A tryptophan on a helix stands out at this site, which is otherwise made of strands and loops. It belongs to the target, a bacterial DOMON-like domain-containing protein, paired here with a ranked series of variants of a 70-residue minibinder. Nothing here is measured; every structure and outcome is a computed prediction.

Target sequence: MNVLSFSLQPFQGEEPGGDLKIEGTIGRRSDTLSIGYALLGNLSELALPAPAESPGRKDRLWEGTCLEFFLGIQNSGRYWEFNLSPAGHWNVYRFASYRKEMREEPAFASLPSRVRMEPGALRLSLDLGLGKIIPTGRAIEVAVGAVIRTVTGKTNHWALVHPGPRPDFHRRDGFTLSIPAG

Starting binder: QFDFEFDEDSDWFEDDAVFEQVLELAAEMGFSEEELEQFRGFFRSLSDHITDKKELNRAVEKRLEEYENQ

The predicted pose of the binder on its target:
Amino acid sequence: MNVLSFSLQPFQGEEPGGDLKIEGTIGRRSDTLSIGYALLGNLSELALPAPAESPGRKDRLWEGTCLEFFLGIQNSGRYWEFNLSPAGHWNVYRFASYRKEMREEPAFASLPSRVRMEPGALRLSLDLGLGKIIPTGRAIEVAVGAVIRTVTGKTNHWALVHPGPRPDFHRRDGFTLSIPAG
Amino acid sequence: QFDFEFDEDSDWFEDDAVFEQVLELAAEMGFSEEELEQFRGFFRSLSDHITDKKELNRAVEKRLEEYENQ
Repeated sequence: MNVLSFSLQPFQGEEPGGDLKIEGTIGRRSDTLSIGYALLGNLSELALPAPAESPGRKDRLWEGTCLEFFLGIQNSGRYWEFNLSPAGHWNVYRFASYRKEMREEPAFASLPSRVRMEPGALRLSLDLGLGKIIPTGRAIEVAVGAVIRTVTGKTNHWALVHPGPRPDFHRRDGFTLSIPAG
Repeated sequence: QFDFEFDEDSDWFEDDAVFEQVLELAAEMGFSEEELEQFRGFFRSLSDHITDKKELNRAVEKRLEEYENQ
């Protein structure tokens, strides 16, 4: 299994607090994609939801702190957005092309993640079965992002890259991680 | 009593000039510099995640109403 490491960049001009760094890994083995995030720094400055008693699919998770990744099929405009709350809630949306034909992806009934809080670190990991959405033998292109809300009401947008003049996780030129067919 | 109008048929969420107009209106309503920065982050997150122009308009209006009622 080839594992890629990544570091997210805050959008220029946004002032993330507490020397926060967002790093992680992503890899593919057979039909399984594994992604992990680490939020490193002074977590007391972040608005982090408590673990939910009944984690489930929810809309608009990005209104709070939300970890995100996007999977695009190579040589296709099709892509999916995955939203993961530190509380355990999730959603998956599919798009036919850049921001077009958005709808919830019905292929997933659950998307369990593991969340671990440590002094100075929050870690979230997820294993994902790609066969429900990615055709056999297709490589994928990946974008990774995060919406970070602080206790003082600031919102920071983190991504692998920020190719445009504003935060825009959906831009395909931000899908800079290439993962070959499994 | 906020009177915001956005062109429902445009992709204004992708237009920096529209974004700056929204910030100018918020400043005219009396937002402090700190509140403008919070509003900027809010709007950026909305425009990144919401593709339905009517939904975006409603979210912006709701945020401005919350300011008025504080």

That tryptophan is target W62, and binder L46, H49 and I50 rest against it. The binder's second helix supplies most of the interface, while its first reaches target R99 and R166. Each variant is compared with the reference, the best design so far, initially the starting binder.

## Variant 1

Does the D48N variant bind the target more tightly than the reference?

Prediction: Yes, far more tightly. In helix 2, binder D48 forms a salt bridge with target R99 but lies near the target's acidic E68 and D168. Asparagine gives up the bridge while keeping the hydrogen bonds to target R99, F169 and H170. Relief from charge repulsion probably outweighs the loss. D48N is carried forward.

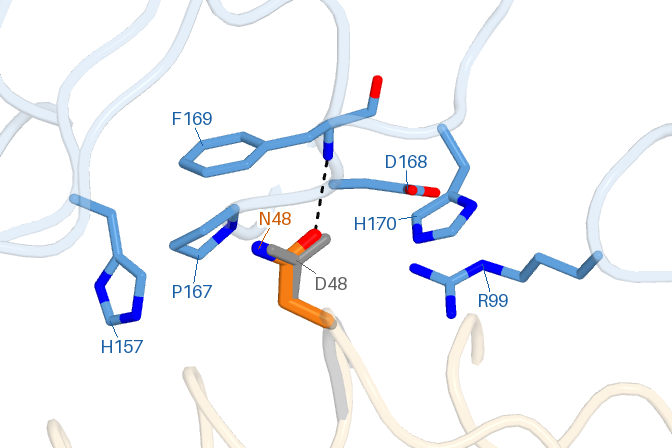
D48N beside target R99, D168, F169 and H170, with the old side chain gray, the new one orange and target residues blue. These views use one predicted model apiece and draw its polar contacts as dashes; only those that persist from model to model count as bonds in the text.

## Variant 2

Does D16K/H49N make this a weaker binder?

Prediction: Yes, much weaker. In the reference, binder D16 in helix 1 pairs with target R166, and binder H49 in helix 2 lies against target W62 and hydrogen-bonds to E68. The variant cannot be placed reliably, so its contacts are unknown. Either substitution could be responsible.

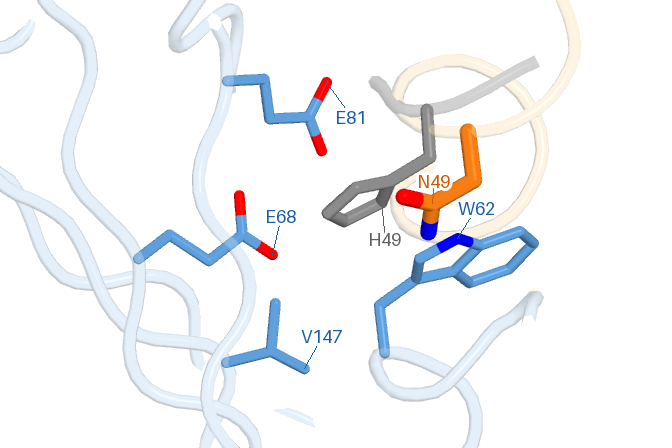
H49N overlaid on the reference pose, near target W62, E68, E81 and V147.

## Variant 3

Does E14R help or harm binding?

Prediction: It harms. This helix 1 position hydrogen-bonds to target R166 through its backbone both before and after, so the contacts do not explain the drop. Placing a positive charge near that arginine may be unfavorable.

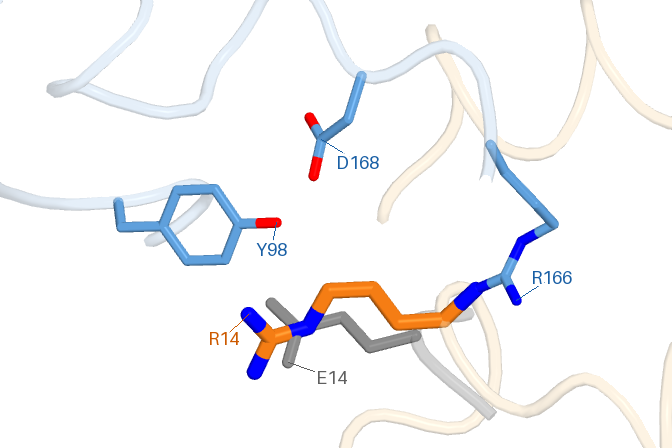
E14R with target Y98, R166 and D168.

## Variant 4

Does G41N/S45G leave binding unchanged?

Prediction: No, binding falls sharply. In helix 2, binder N41 settles against target T155 and hydrogen-bonds to its backbone, where glycine only grazed it. Binder G45, however, loses the backbone hydrogen bond to target H157. Glycine there may loosen the helix, though the two effects cannot be separated.

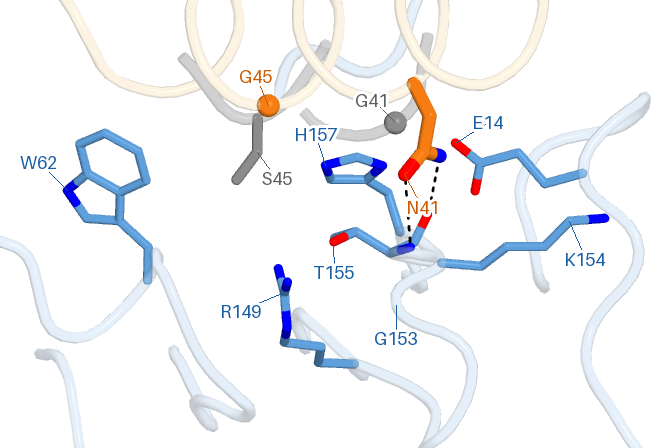
G41N/S45G with target W62, T155 and H157.

## Variant 5

In which direction does Q38T shift affinity?

Prediction: Neither; affinity likely stays about the same. Binder Q38 in helix 2 hydrogen-bonds to the backbone of target T152 and leans on G153, whereas threonine only brushes G153. Those contacts appear dispensable, and the reference stands.

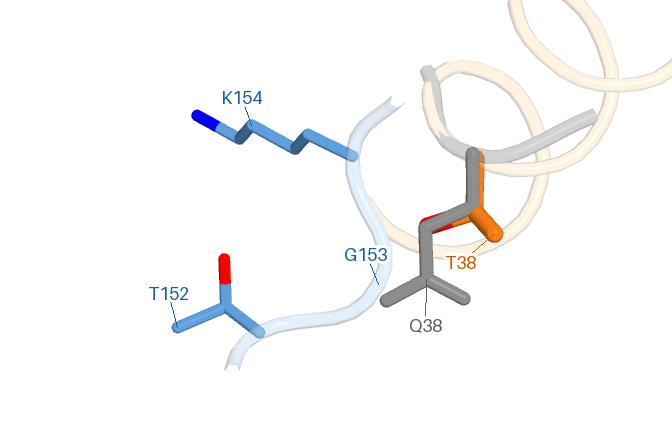
Q38T with target T152, G153 and K154.

## Variant 6

Does Q38D/S45I bind more tightly than the reference?

Prediction: No; binding is far weaker. Binder D38 has no lasting contact, and I45 trades the bond to target H157 for contact with W62 and T155. Nearby, binder N48 and H49 lose their hydrogen bonds to target H170 and E68, respectively. Bulky isoleucine may displace the helix, although the new aspartate could also contribute.

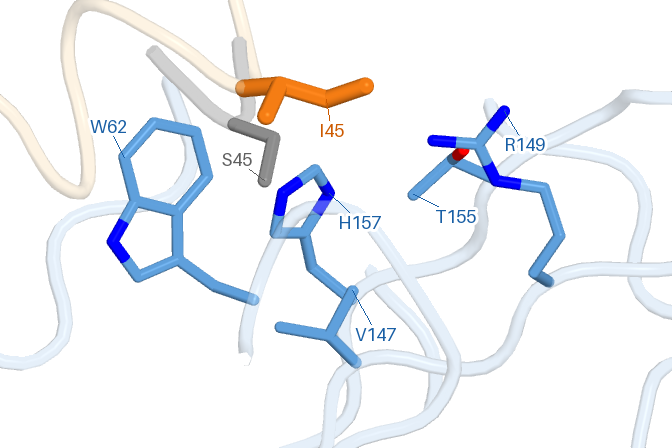
S45I among target W62, V147, T155 and H157.

## Variant 7

Is the binder weaker with D16E/Q38K?

Prediction: Not weaker, just about equivalent. Binder E16 preserves the salt bridge to target R166, and binder K38 reproduces glutamine's contacts with target T152 and G153. Similar contacts fit a similar outcome. Neither substitution is kept.

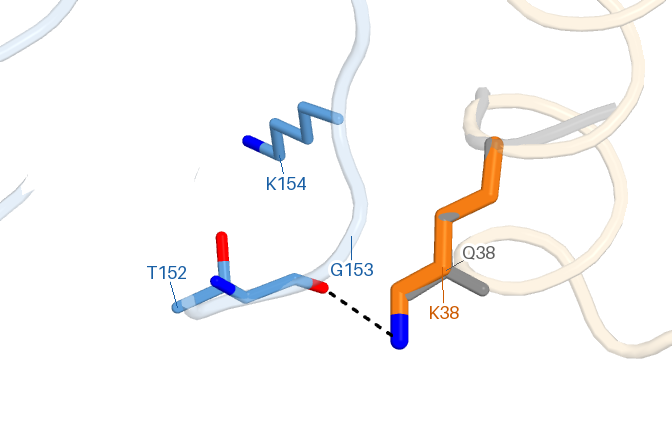
Q38K with target T152, G153 and K154.

## Variant 8

Does D11E/H49I help or harm binding?

Prediction: It harms greatly. Binder D11, in a loop, only skims target K100, while binder H49 engages target W62 and E68. No dependable placement emerges for the variant. Both variants lacking H49 fare this way, which suggests that the histidine matters, but neither changes it alone.

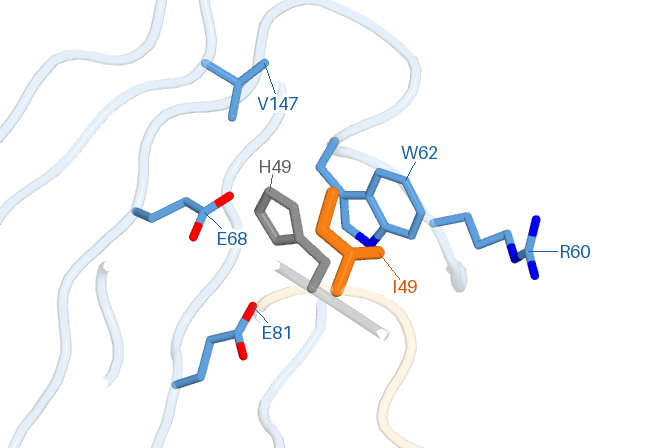
H49I overlaid on the reference pose, near target R60, W62 and E68.

## Variant 9

Does R44Y/A59E leave binding unchanged?

Prediction: No, binding goes up. In helix 2, binder Y44 gives up arginine's salt bridge to target E14, keeps contact with F11 and P167, and adds R166. In helix 3, binder E59 forms a salt bridge with target R60, where alanine had no stable partner. The aromatic ring, the new charge pair or both may help. Both substitutions join the reference.

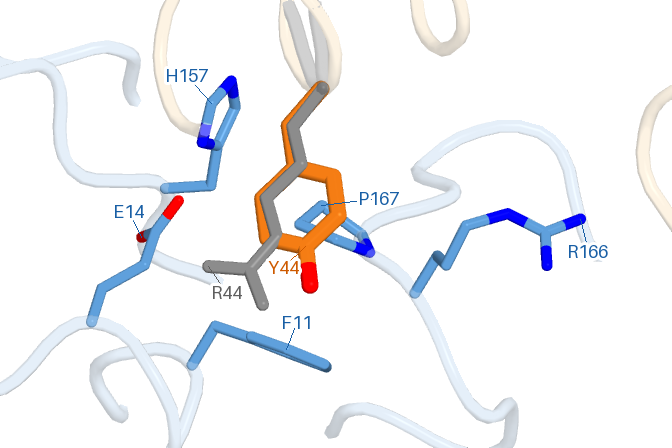
R44Y with target F11, E14, R166 and P167.

## Variant 10

Which way does F13V/E34L move affinity?

Prediction: Upward; affinity likely rises. In helix 1, binder V13 drops phenylalanine's contacts with target R99 and R166, but binder W12 takes them over and also reaches target Y98. Binder position 34, in helix 2, is peripheral before and after. The smaller valine may make room for W12, though neither substitution is tested alone. Both are carried forward.

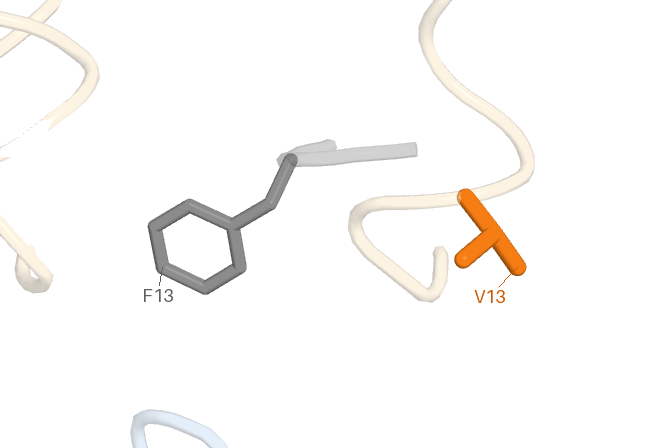
F13V, with the previous binder overlaid on the new pose.

## Variant 11

Does S47Q/T51E bind more tightly than the reference?

Prediction: No; binding is weaker. Binder E51, in the loop after helix 2, keeps threonine's contacts with target R99 and M102 and adds a salt bridge to R99. Meanwhile, binder Q47 loses serine's backbone hydrogen bond to that arginine, and binder W12 loses contact with it too. These losses may outweigh the bridge.

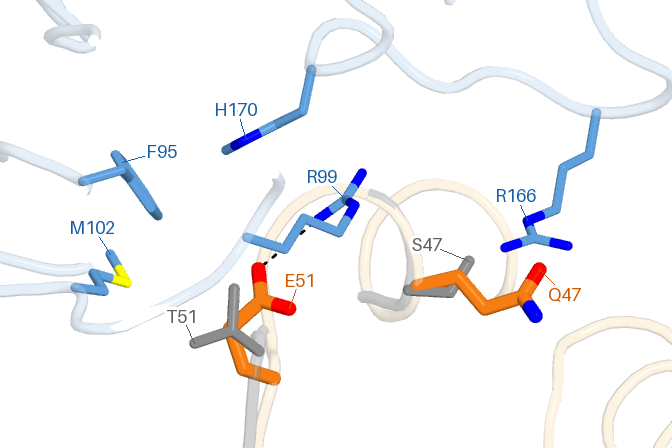
S47Q/T51E with target R99, M102 and R166.

## Variant 12

Does T51Y weaken the binder?

Prediction: Yes, by a large margin. Tyrosine retains the contacts with target R99 and M102, reaches F95, and hydrogen-bonds to E81 and H170. These gains do not explain the result. Binder W12 and F19 lose contacts with target R166, so accommodating the ring may disturb the fit elsewhere.

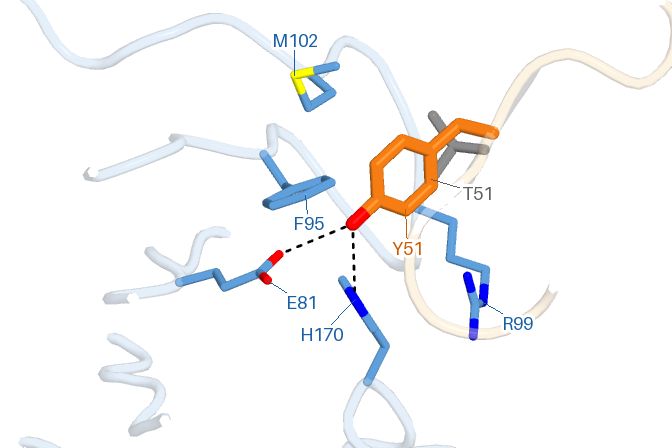
T51Y among target E81, F95, R99, M102 and H170.

## Variant 13

Does F19E help or harm binding?

Prediction: It harms severely. Binder F19 in helix 1 rests against target R166. Glutamate stays there and adds a salt bridge, but binder W12 loses its hold on target Y98, R99 and R166. Phenylalanine may position this helix in a way that a charged side chain cannot.

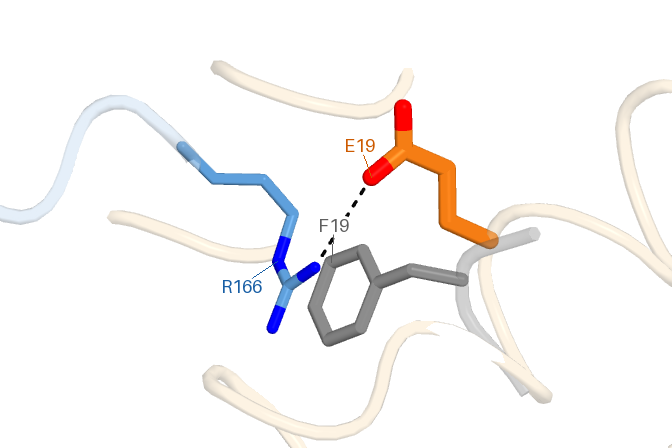
F19E beside target R166.

## Variant 14

Does I50A leave binding unchanged?

Prediction: No, binding drops steeply. Binder I50, in the loop after helix 2, sits against target W62. Alanine loses that contact and gains a backbone hydrogen bond to target R99, apparently a poor exchange for hydrophobic cover of the tryptophan.

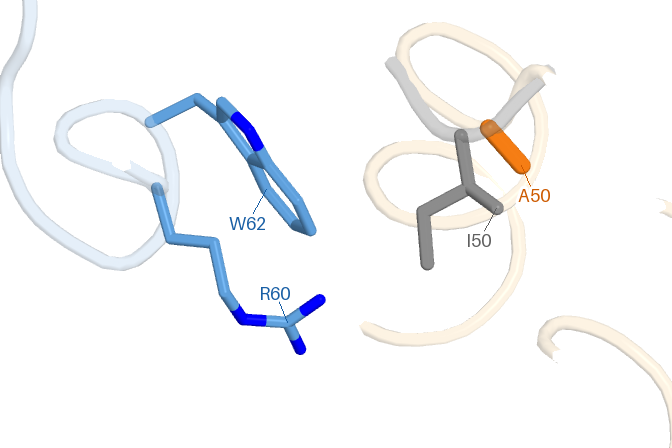
I50A with target R60 and W62.

## Variant 15

In which direction does S45A shift affinity?

Prediction: Downward; affinity likely drops. The backbone hydrogen bond to target H157 survives, so the local contacts offer no clear reason. Farther away, binder W12 shifts from target Y98, R99 and R166 to P165. Every variant that replaces S45 fares worse, suggesting that a small, polar side chain suits this spot in helix 2.

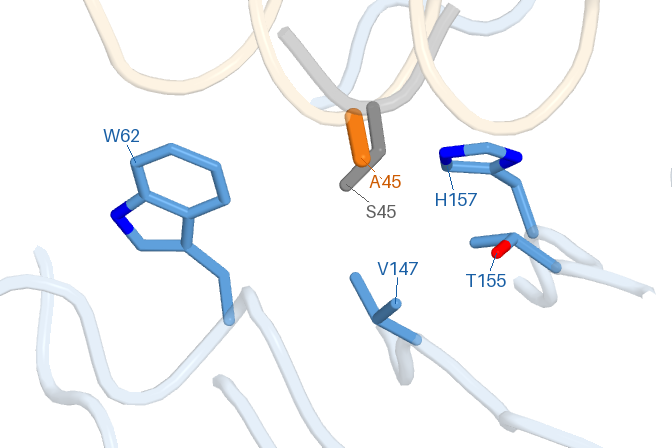
S45A with target W62, V147, T155 and H157.

## What the predictions favor

The best design overall is D48N/R44Y/A59E/F13V/E34L, predicted to bind far better than the start.

Final binder: QFDFEFDEDSDWVEDDAVFEQVLELAAEMGFSELELEQFRGFFYSLSNHITDKKELNREVEKRLEEYENQ

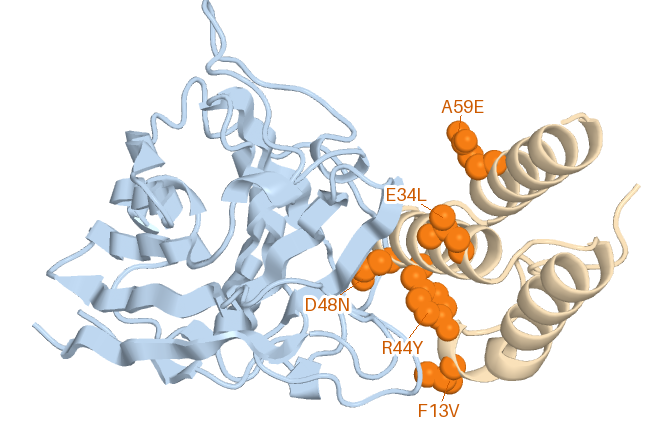
The final complex, with the target pale blue, the binder pale orange and side chains that differ from the start as orange spheres.

The predictions favor an interface centered on the end of helix 2 and the following loop. Binder position 48 prefers neutral asparagine to aspartate near target E68 and D168. Target W62 calls for a substantial hydrophobic side chain at binder 50, alongside L46 and probably H49, which also bonds to target E68. Small, polar serine and threonine suit binder 45 and 51.

Around that center, the favored design gathers binder aromatics W12, F19 and Y44 at target R166. Acidic binder residues meet the target's basic ones: D16 with R166, E37 with K154, and E55 and E59 with R60. Binder 38 is more permissive, accepting threonine or, alongside D16E, lysine.

The predictions disfavor arginine at binder 14, glutamate at 19, replacing serine at 45, trimming 50 to alanine and putting a bulky ring at 51. An added salt bridge or hydrogen bond is not expected to ensure tighter binding when existing contacts are lost along with it.